# Substitutions in a minibinder against a Spirulina nucleotidyltransferase family protein

The target is a nucleotidyltransferase family protein from Spirulina, or possibly one domain of it.

Target sequence: MINRTPHCLEIRPGLAIERDRLATLCQQWQIIKLELFGSVLRDDFHPTSDIDILATFHPTARITFFDLDQIESQLSPLLHNRPIDLTTRRAIEQSHNPIHRAAILNHTRLIYSL

Starting minibinder: MEKFLKILEELKKNMRDDGEPQFYDYVKEVEKENPDEELKKLLYKYYKKIYYAKSRREKKKIFLEAFKELKKKIKEIEKQ

Predicted structure:
């Protein structure tokens, strides 16, 4: 018997994302990894909190600041219309603030990979 | 000074990712030219705000303000 991945990934009680819809969106934007970080992974997550997401793009992708806004608007309906705060791994890796960089990069949960 | 305004408009138009690395490059380029002290103070103000920002949403608000204020200051200096 083949074990199949569940149709939805449960992020938290009451918050789940449809895997096929997430994958389609990621392929559309050349995203190779999506990871959660921040309060969504902790006990201080509020019903009004942003869902913080770290995206890794294919090296050839040319993602603008405004593309991220568009991706956020497409992700939000998949996450129960919650506000999304999307950033990129390459930008975080280039942050001048090493404490901020470490806090994000060392505390993530993978939700999509190519 | 026209150089700085042109570079600022290009940054605004062509900003990538969360904008932070490209803003740092802009600050570095302007500082190399020994700008007006008021412009230096304004650049440092926004550099510091971006440095401590915790999210892209925070950075977006800071950039919107920064682009307006930097453009205004550069034009004021050019008028002198």
């Amino acid at each position: 018997m083949i074990n199949r991945t569940p149709h939805c990934l449960e992020i938290r009680p009451g918050l789940a994302i449809e895997r096929d819809r997430l994958a389609t969106l990621c392929q559309q934007w050349q995203i190779i990894k999506l990871e959660l970080f921040g309060s969504v992974l902790r006990d201080d997550f509020h019903p009004t909190s942003d869902i913080d997401i770290l995206a890794t793009f294919h090296p050839t992708a040319r993602i603008t600041f405004f593309d991220l806004d568009q991706i956020e608007s497409q992700l939000s309906p998949l996450l129960h219309n919650r506000p999304i705060d999307l950033t990129t791994r390459r930008a975080i890796e280039q942050s001048h603030n090493p404490i901020h960089r470490a806090a994000i990069l060392n505390h993530t949960r993978l939700i999509y990979s190519l | 000074m026209e150089k700085f305004l042109k570079i600022l408009e290009e940054l605004k138009k062509n900003m990538r990712d969360d904008g932070e690395p490209q803003f740092y490059d802009y600050v570095k380029e302007v500082e190399k030219e020994n700008p007006d002290e008021e412009l230096k103070k304004l650049l440092y103000k926004y550099y510091k705000k971006i440095y401590y920002a915790k999210s892209r949403r925070e950075k977006k608000k800071i950039f919107l303000e920064a682009f307006k204020e930097l453009k205004k200051k550069i034009k004021e200096i050019e008028k002198q």

All structures and binding outcomes here are computer predictions, not measurements.

## 1. G19I

The first variant put isoleucine in place of G19, which opened the binder's second helix and only grazed target F65. Computed binding went down, so the starting sequence remained the working design.

I19 made little more contact with F65 than glycine had. Meanwhile, binder D17 and D18 lost their hydrogen bonds to the target's I63 backbone and T87. The larger side chain may have disturbed the adjoining loop without gaining useful packing.

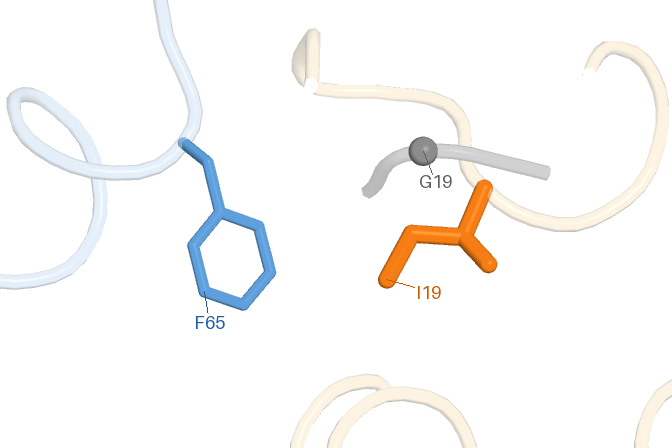
Close-up of G19I beside target F65, with the old side chain in gray, the new one in orange and target residues in blue. The close-ups each come from a single predicted structure, whose polar contacts are dashed; the discussion ignores those that don't recur across predictions.

## 2. Y51Q and Y52N

Both substitutions lay in the binder's third helix. Y51 packed against target H96 and N97 and hydrogen-bonded to N97 through its backbone, while Y52 only brushed N97. The pair was predicted to impair binding and was dropped.

Q51 barely reached H96, and N52 had no lasting contact. Losing the Y51 ring is the likelier cause, though the two effects were not separated.

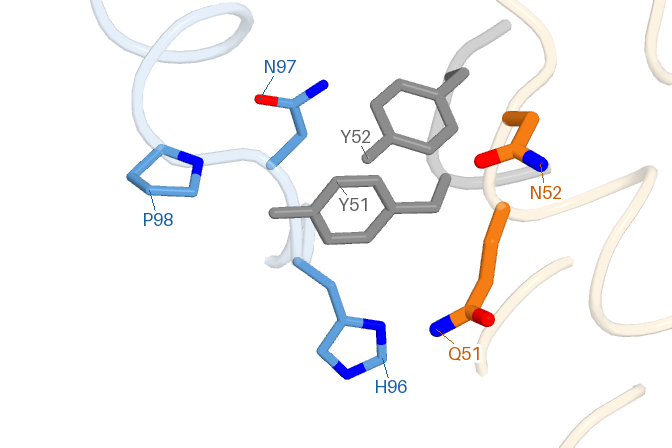
Y51Q and Y52N, shown with target H96, N97 and P98.

## 3. D17N

Binder loop residue D17 formed a salt bridge with target R90, packed against and hydrogen-bonded to T88, and shared a backbone hydrogen bond with I63. With asparagine there, computed binding fell, and D17 stayed.

N17 had only glancing contact with these partners. Asparagine has nearly the shape of aspartate but no charge, which suggests that attraction to R90 helped hold the loop in place.

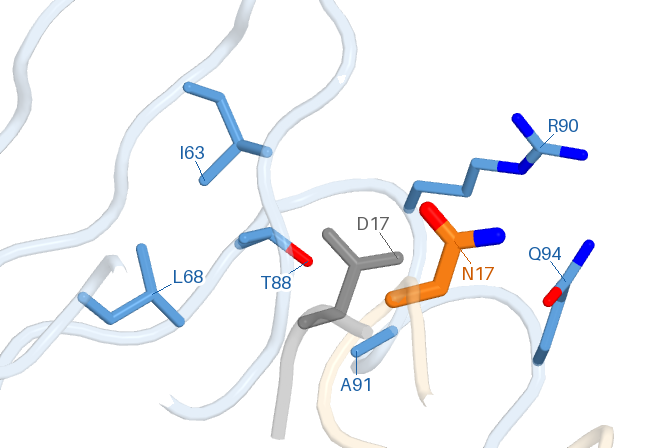
D17N among target I63, T88, R90 and A91.

## 4. P21A and K59L

P21, in the binder's second helix, rested against target A91 and Q94. K59, in the fourth helix, had no stable contact. Together the substitutions were predicted to improve binding, and both entered the working design.

A21 kept the packing on Q94, and L59 now met target F65, a good hydrophobic partner for leucine. The binder's loop also engaged more closely: R16 gained a backbone hydrogen bond with F65, and D17 and D18 packed on target I63 and R90, respectively. This variant alone could not apportion the credit.

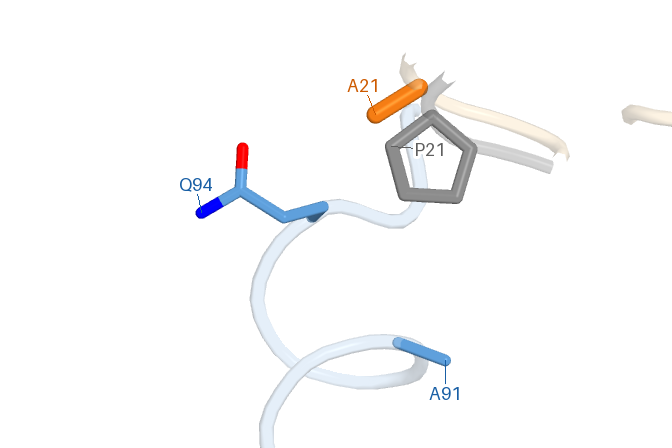
P21A next to target A91 and Q94.

## 5. E20L

In the working design, E20 of the second helix lay only lightly against target A91 and S95. Leucine sent computed binding sharply down and was not kept.

L20 packed on target H96, but the loop contacts just gained by binder R16, D17 and D18 disappeared. A hydrophobic side chain at this polar edge may have favored a position that suited the loop less well.

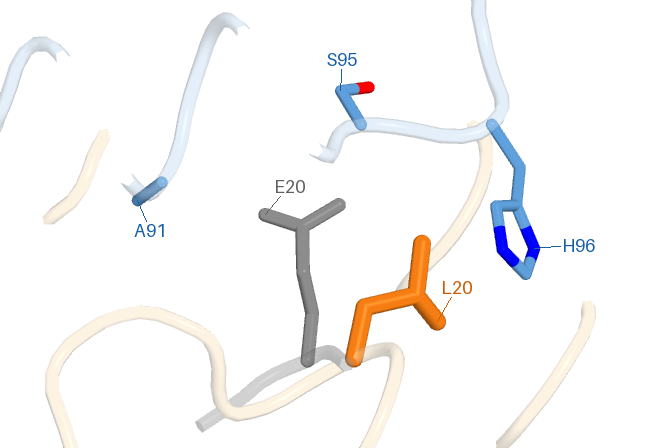
E20L with target A91, S95 and H96.

## 6. R16N

Binder loop residue R16 shared a backbone hydrogen bond with target F65. Changing it to asparagine was predicted to impair binding, so arginine remained.

N16 merely skimmed the target, and binder D18 stopped packing on target R90. Since the lost hydrogen bond involved only backbone atoms, the substitution probably acted through the loop's shape.

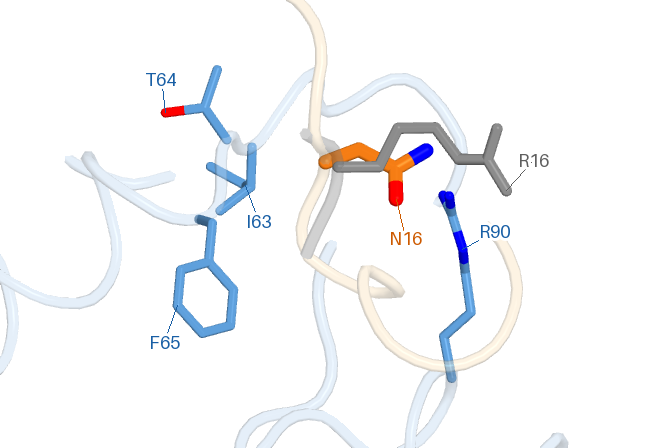
R16N near target I63, T64, F65 and R90.

## 7. R56V

R56, in the binder's fourth helix, formed salt bridges with target D69 and E72 and packed on F65 and L68. It also hydrogen-bonded to the backbones of F65 and L86, and through its own backbone to D85. Computed binding dropped steeply with valine, which was discarded.

The variant could not be placed reliably on the target, so its contacts are unknown. Valine presumably lacked the reach, charge and hydrogen-bond donors that let arginine serve this partly acidic, partly hydrophobic site.

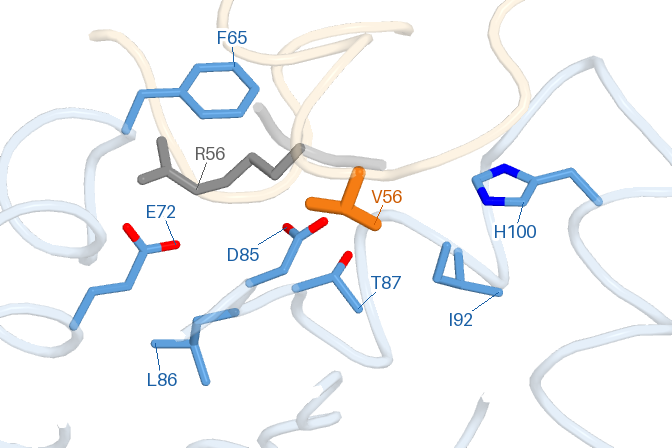
R56V amid target F65, E72, D85 and L86.

## 8. A21P

This variant restored proline at binder position 21, where alanine packed on target Q94, and left L59 in place. It was predicted to impair binding severely, so A21 was retained.

P21 hardly touched Q94, and binder R16 and D17 lost their backbone hydrogen bonds to target F65 and I63. Alanine therefore mattered in variant 4, at least alongside L59. Proline's ring may have constrained the start of the helix and shifted the preceding loop.

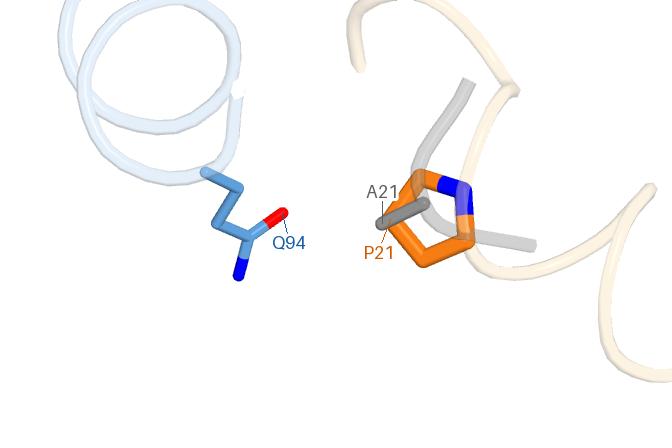
A21P beside target Q94.

## 9. Y51D

Binder Y51, which lay against target H96 and N97, was now changed on its own, to aspartate. Computed binding went far down, and the working design kept tyrosine.

D51 scarcely contacted either residue, and the backbone hydrogen bond to N97 was gone. Together with variant 2, this suggests that the target loop needs a broad packing surface that neither smaller polar side chain supplied.

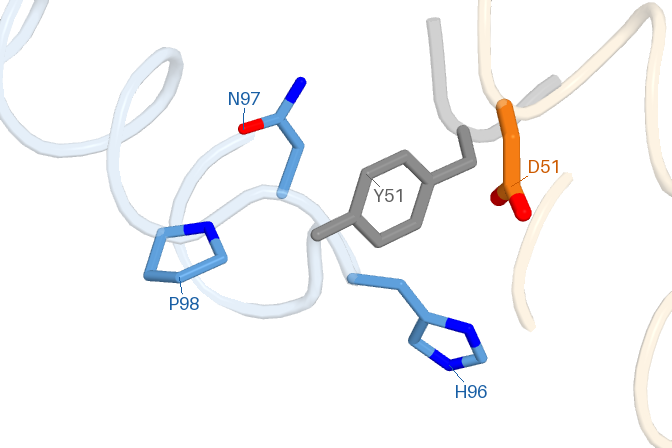
Y51D facing target H96, N97 and P98.

## 10. K60Y

K60, in the binder's fourth helix, packed on target F65 and formed a salt bridge with D69. Tyrosine caused a large fall in computed binding and was set aside.

Y60 still packed on F65 but could not replace the salt bridge. Lysine probably fitted because its hydrocarbon stem could lie against the ring while its charged tip reached the acid.

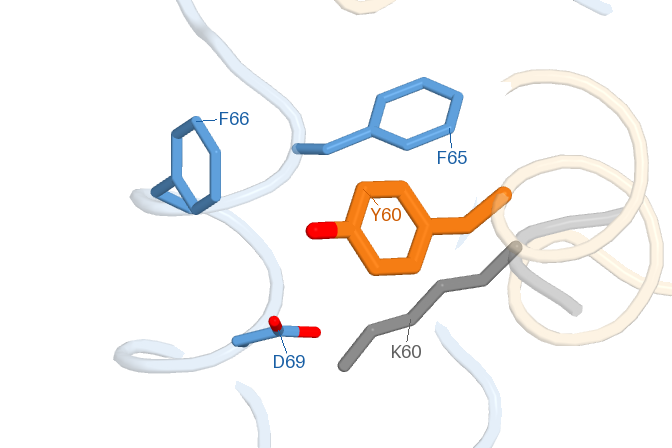
K60Y with target F65, F66 and D69.

## 11. G19I

Isoleucine was tried again at binder position 19, now with A21 and L59 present and with glycine making no regular target contact. Computed binding went up, and I19 joined the working design.

This time I19 packed on target F65, and binder E20 regained a hydrogen bond to target S95. There were costs: binder F63 and R16 lost their packing and backbone bond, respectively, with F65, and R16 approached the positively charged target R62. The contrast with variant 1 suggests that the intervening substitutions let isoleucine reach the ring.

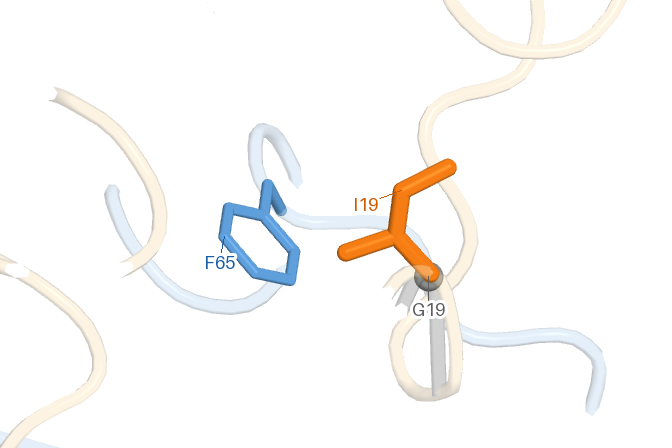
G19I next to target F65.

## 12. L59V

Binder L59, which packed on target F65 from the fourth helix, was shortened to valine. Computed binding was essentially unchanged, and leucine stayed.

V59 also packed on F65, so either hydrophobic side chain appeared adequate. Binder E20 lost its contacts with target S95 at no evident net cost.

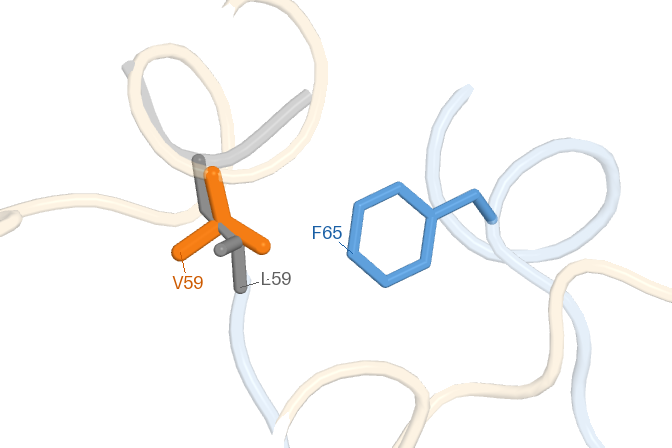
L59V beside target F65.

## 13. D17Y and Y24R

Binder D17 linked the loop to target I63, T88 and R90, while Y24, in the second helix, packed on target H96. Replacing both was predicted to impair binding greatly, and neither substitution was kept.

No dependable bound arrangement emerged. Tyrosine removed the charge that had seemed important in variant 3, and arginine removed an aromatic partner for H96. Either or both could have been responsible.

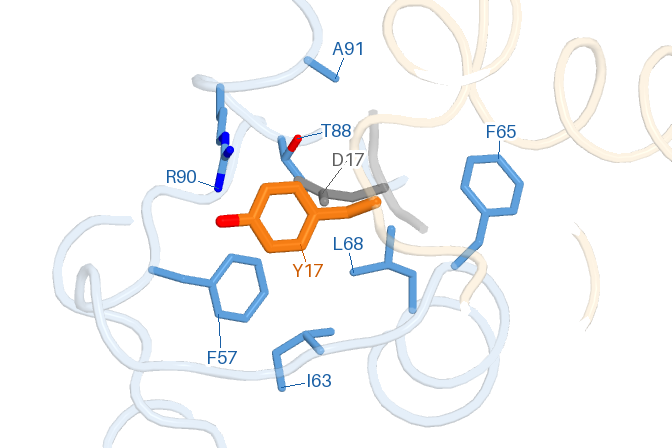
D17Y among target I63, T88, R90 and A91.

## 14. A53N

A53, in the loop between the binder's third and fourth helices, made only faint contact with target H100. Asparagine left computed binding about level and was not adopted.

N53 was just as loosely associated with H100, consistent with a peripheral position.

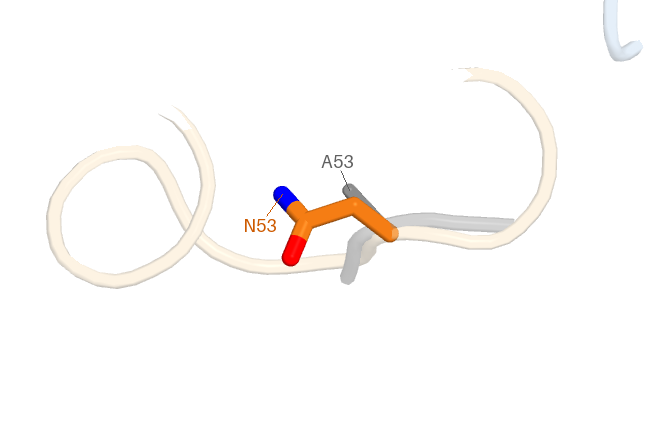
A53N, with no target residue near enough to be drawn.

## 15. E20Q

Binder E20 now packed against target S95 and hydrogen-bonded to it. With glutamine, computed binding held roughly steady, so the working design kept glutamate.

Q20 preserved the packing without the hydrogen bond. Neither that bond nor the negative charge seemed essential when the replacement was polar and similar in shape.

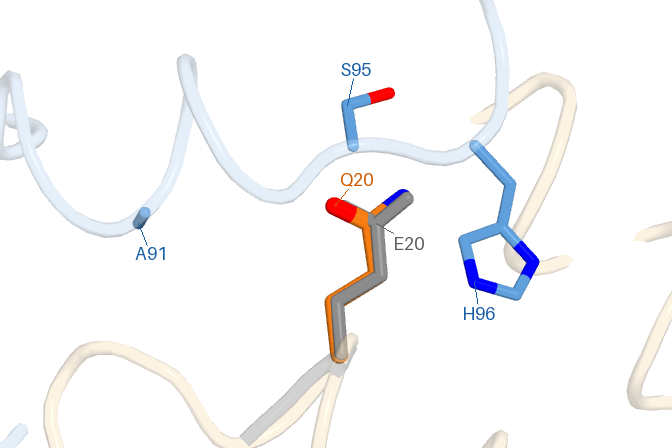
E20Q with target A91, S95 and H96.

## 16. R16P

Binder R16, no longer bonded to the target's F65 backbone, sat close to the like charges of target R62 and R90. Proline was predicted to improve binding and was carried forward.

P16 only brushed target I63, T64 and F65, so relief of repulsion is a plausible explanation. Asparagine had also removed the charge in variant 6 without benefit, but arginine then still had its backbone bond. The changed setting, proline's stiffening of the loop, or both may explain the difference.

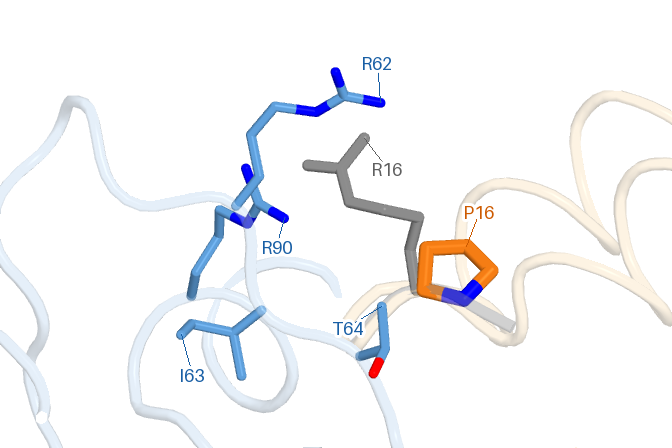
R16P near target R62, I63, T64 and R90.

## 17. E20I

Isoleucine replaced binder E20, still packed against and hydrogen-bonded to target S95. Computed binding declined, and glutamate remained.

I20 lost S95 and only grazed target A91 and Q94, while binder L59 came away from target F65. With leucine also unfavorable and glutamine tolerated, this position appeared to prefer a flexible polar side chain.

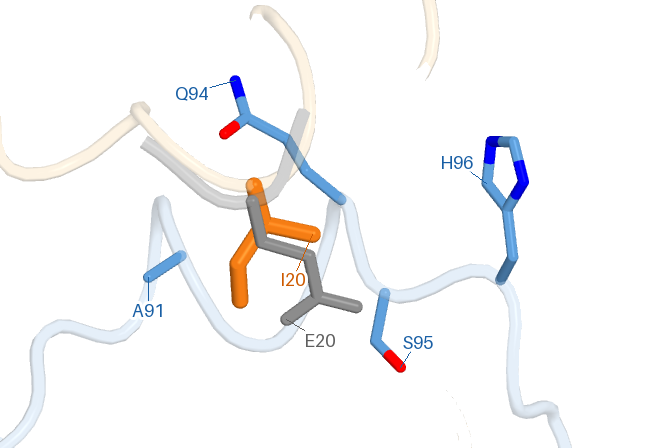
E20I with target A91, Q94, S95 and H96.

## 18. K48Y

K48, in the binder's third helix, had no persistent target contact. Tyrosine made no appreciable difference to computed binding and was not taken up.

Y48 did not engage the target either, so its ring probably had nothing to contribute.

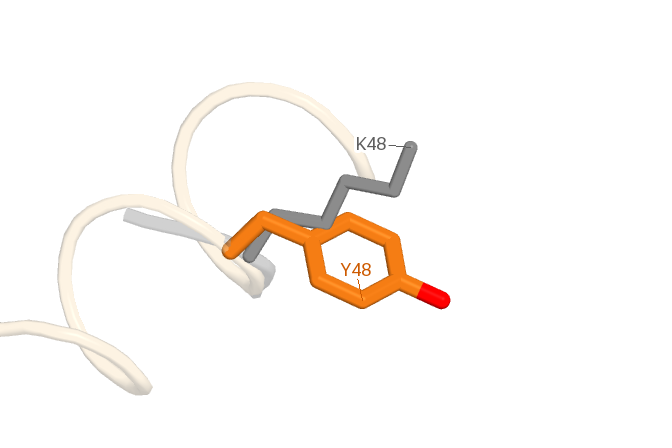
K48Y, with no target residue within drawing distance.

## 19. M15V

Binder loop residue M15 packed on target F65 and F66 and shared a backbone hydrogen bond with F65. Valine lowered computed binding substantially, and methionine was kept.

V15 retained all of these contacts, so they do not explain the size of the drop. Elsewhere, binder D17 lost its packing on target I63, and binder Y47 its hydrogen bond to target H96. The short, branched valine may have subtly altered the fit.

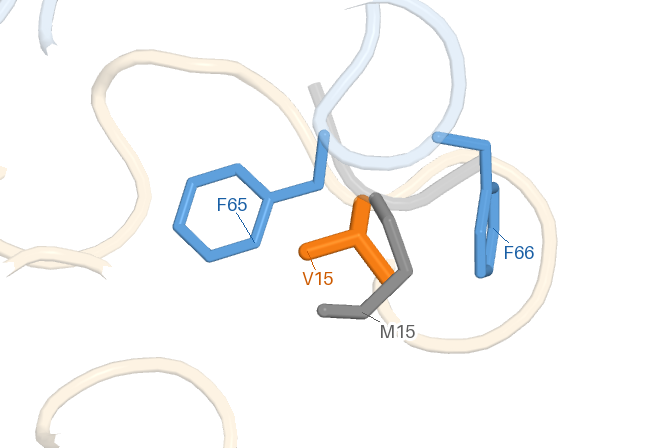
M15V against target F65 and F66.

## The final design

The best design was variant 16, carrying R16P, G19I, P21A and K59L. Its computed binding was far above that of the starting design, and its interface was predicted with confidence.

Final sequence: MEKFLKILEELKKNMPDDIEAQFYDYVKEVEKENPDEELKKLLYKYYKKIYYAKSRRELKKIFLEAFKELKKKIKEIEKQ

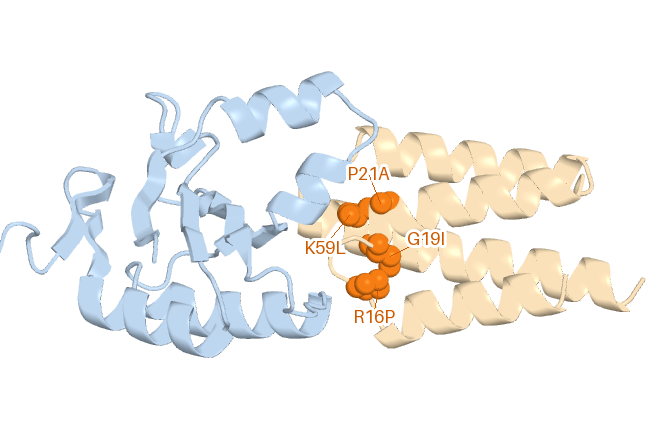
The whole final complex, with the target in pale blue, the binder in pale orange and side chains that differ from the start as orange spheres.

## What this target wants from a binder

The predictions favor surrounding target F65 with hydrophobic surface: methionine at binder position 15, leucine or valine at 59, and isoleucine at 19, which helped only with A21 and L59 present. Beside that patch, they favor long, positively charged side chains, with binder R56 meeting target D69 and E72 and binder K60 meeting D69. Binder R57 paired with target D50 and D85 but was never varied.

In the binder's loop, the predictions favor aspartate at 17 for target T88 and R90, and proline at 16, near the target's arginines. Further along, they favor alanine at 21 against target Q94, glutamate or glutamine at 20 against S95, and tyrosine at 51 against H96 and N97. Binder Y24 and Y47 also contacted H96, though neither was tested alone.

The changes to avoid, by these predictions, are removing the charge at binder positions 17, 56 or 60, shrinking M15 or Y51, and placing a hydrophobic residue at 20 or proline at 21. The substitutions tried at peripheral positions 48 and 53 offered no predicted gain.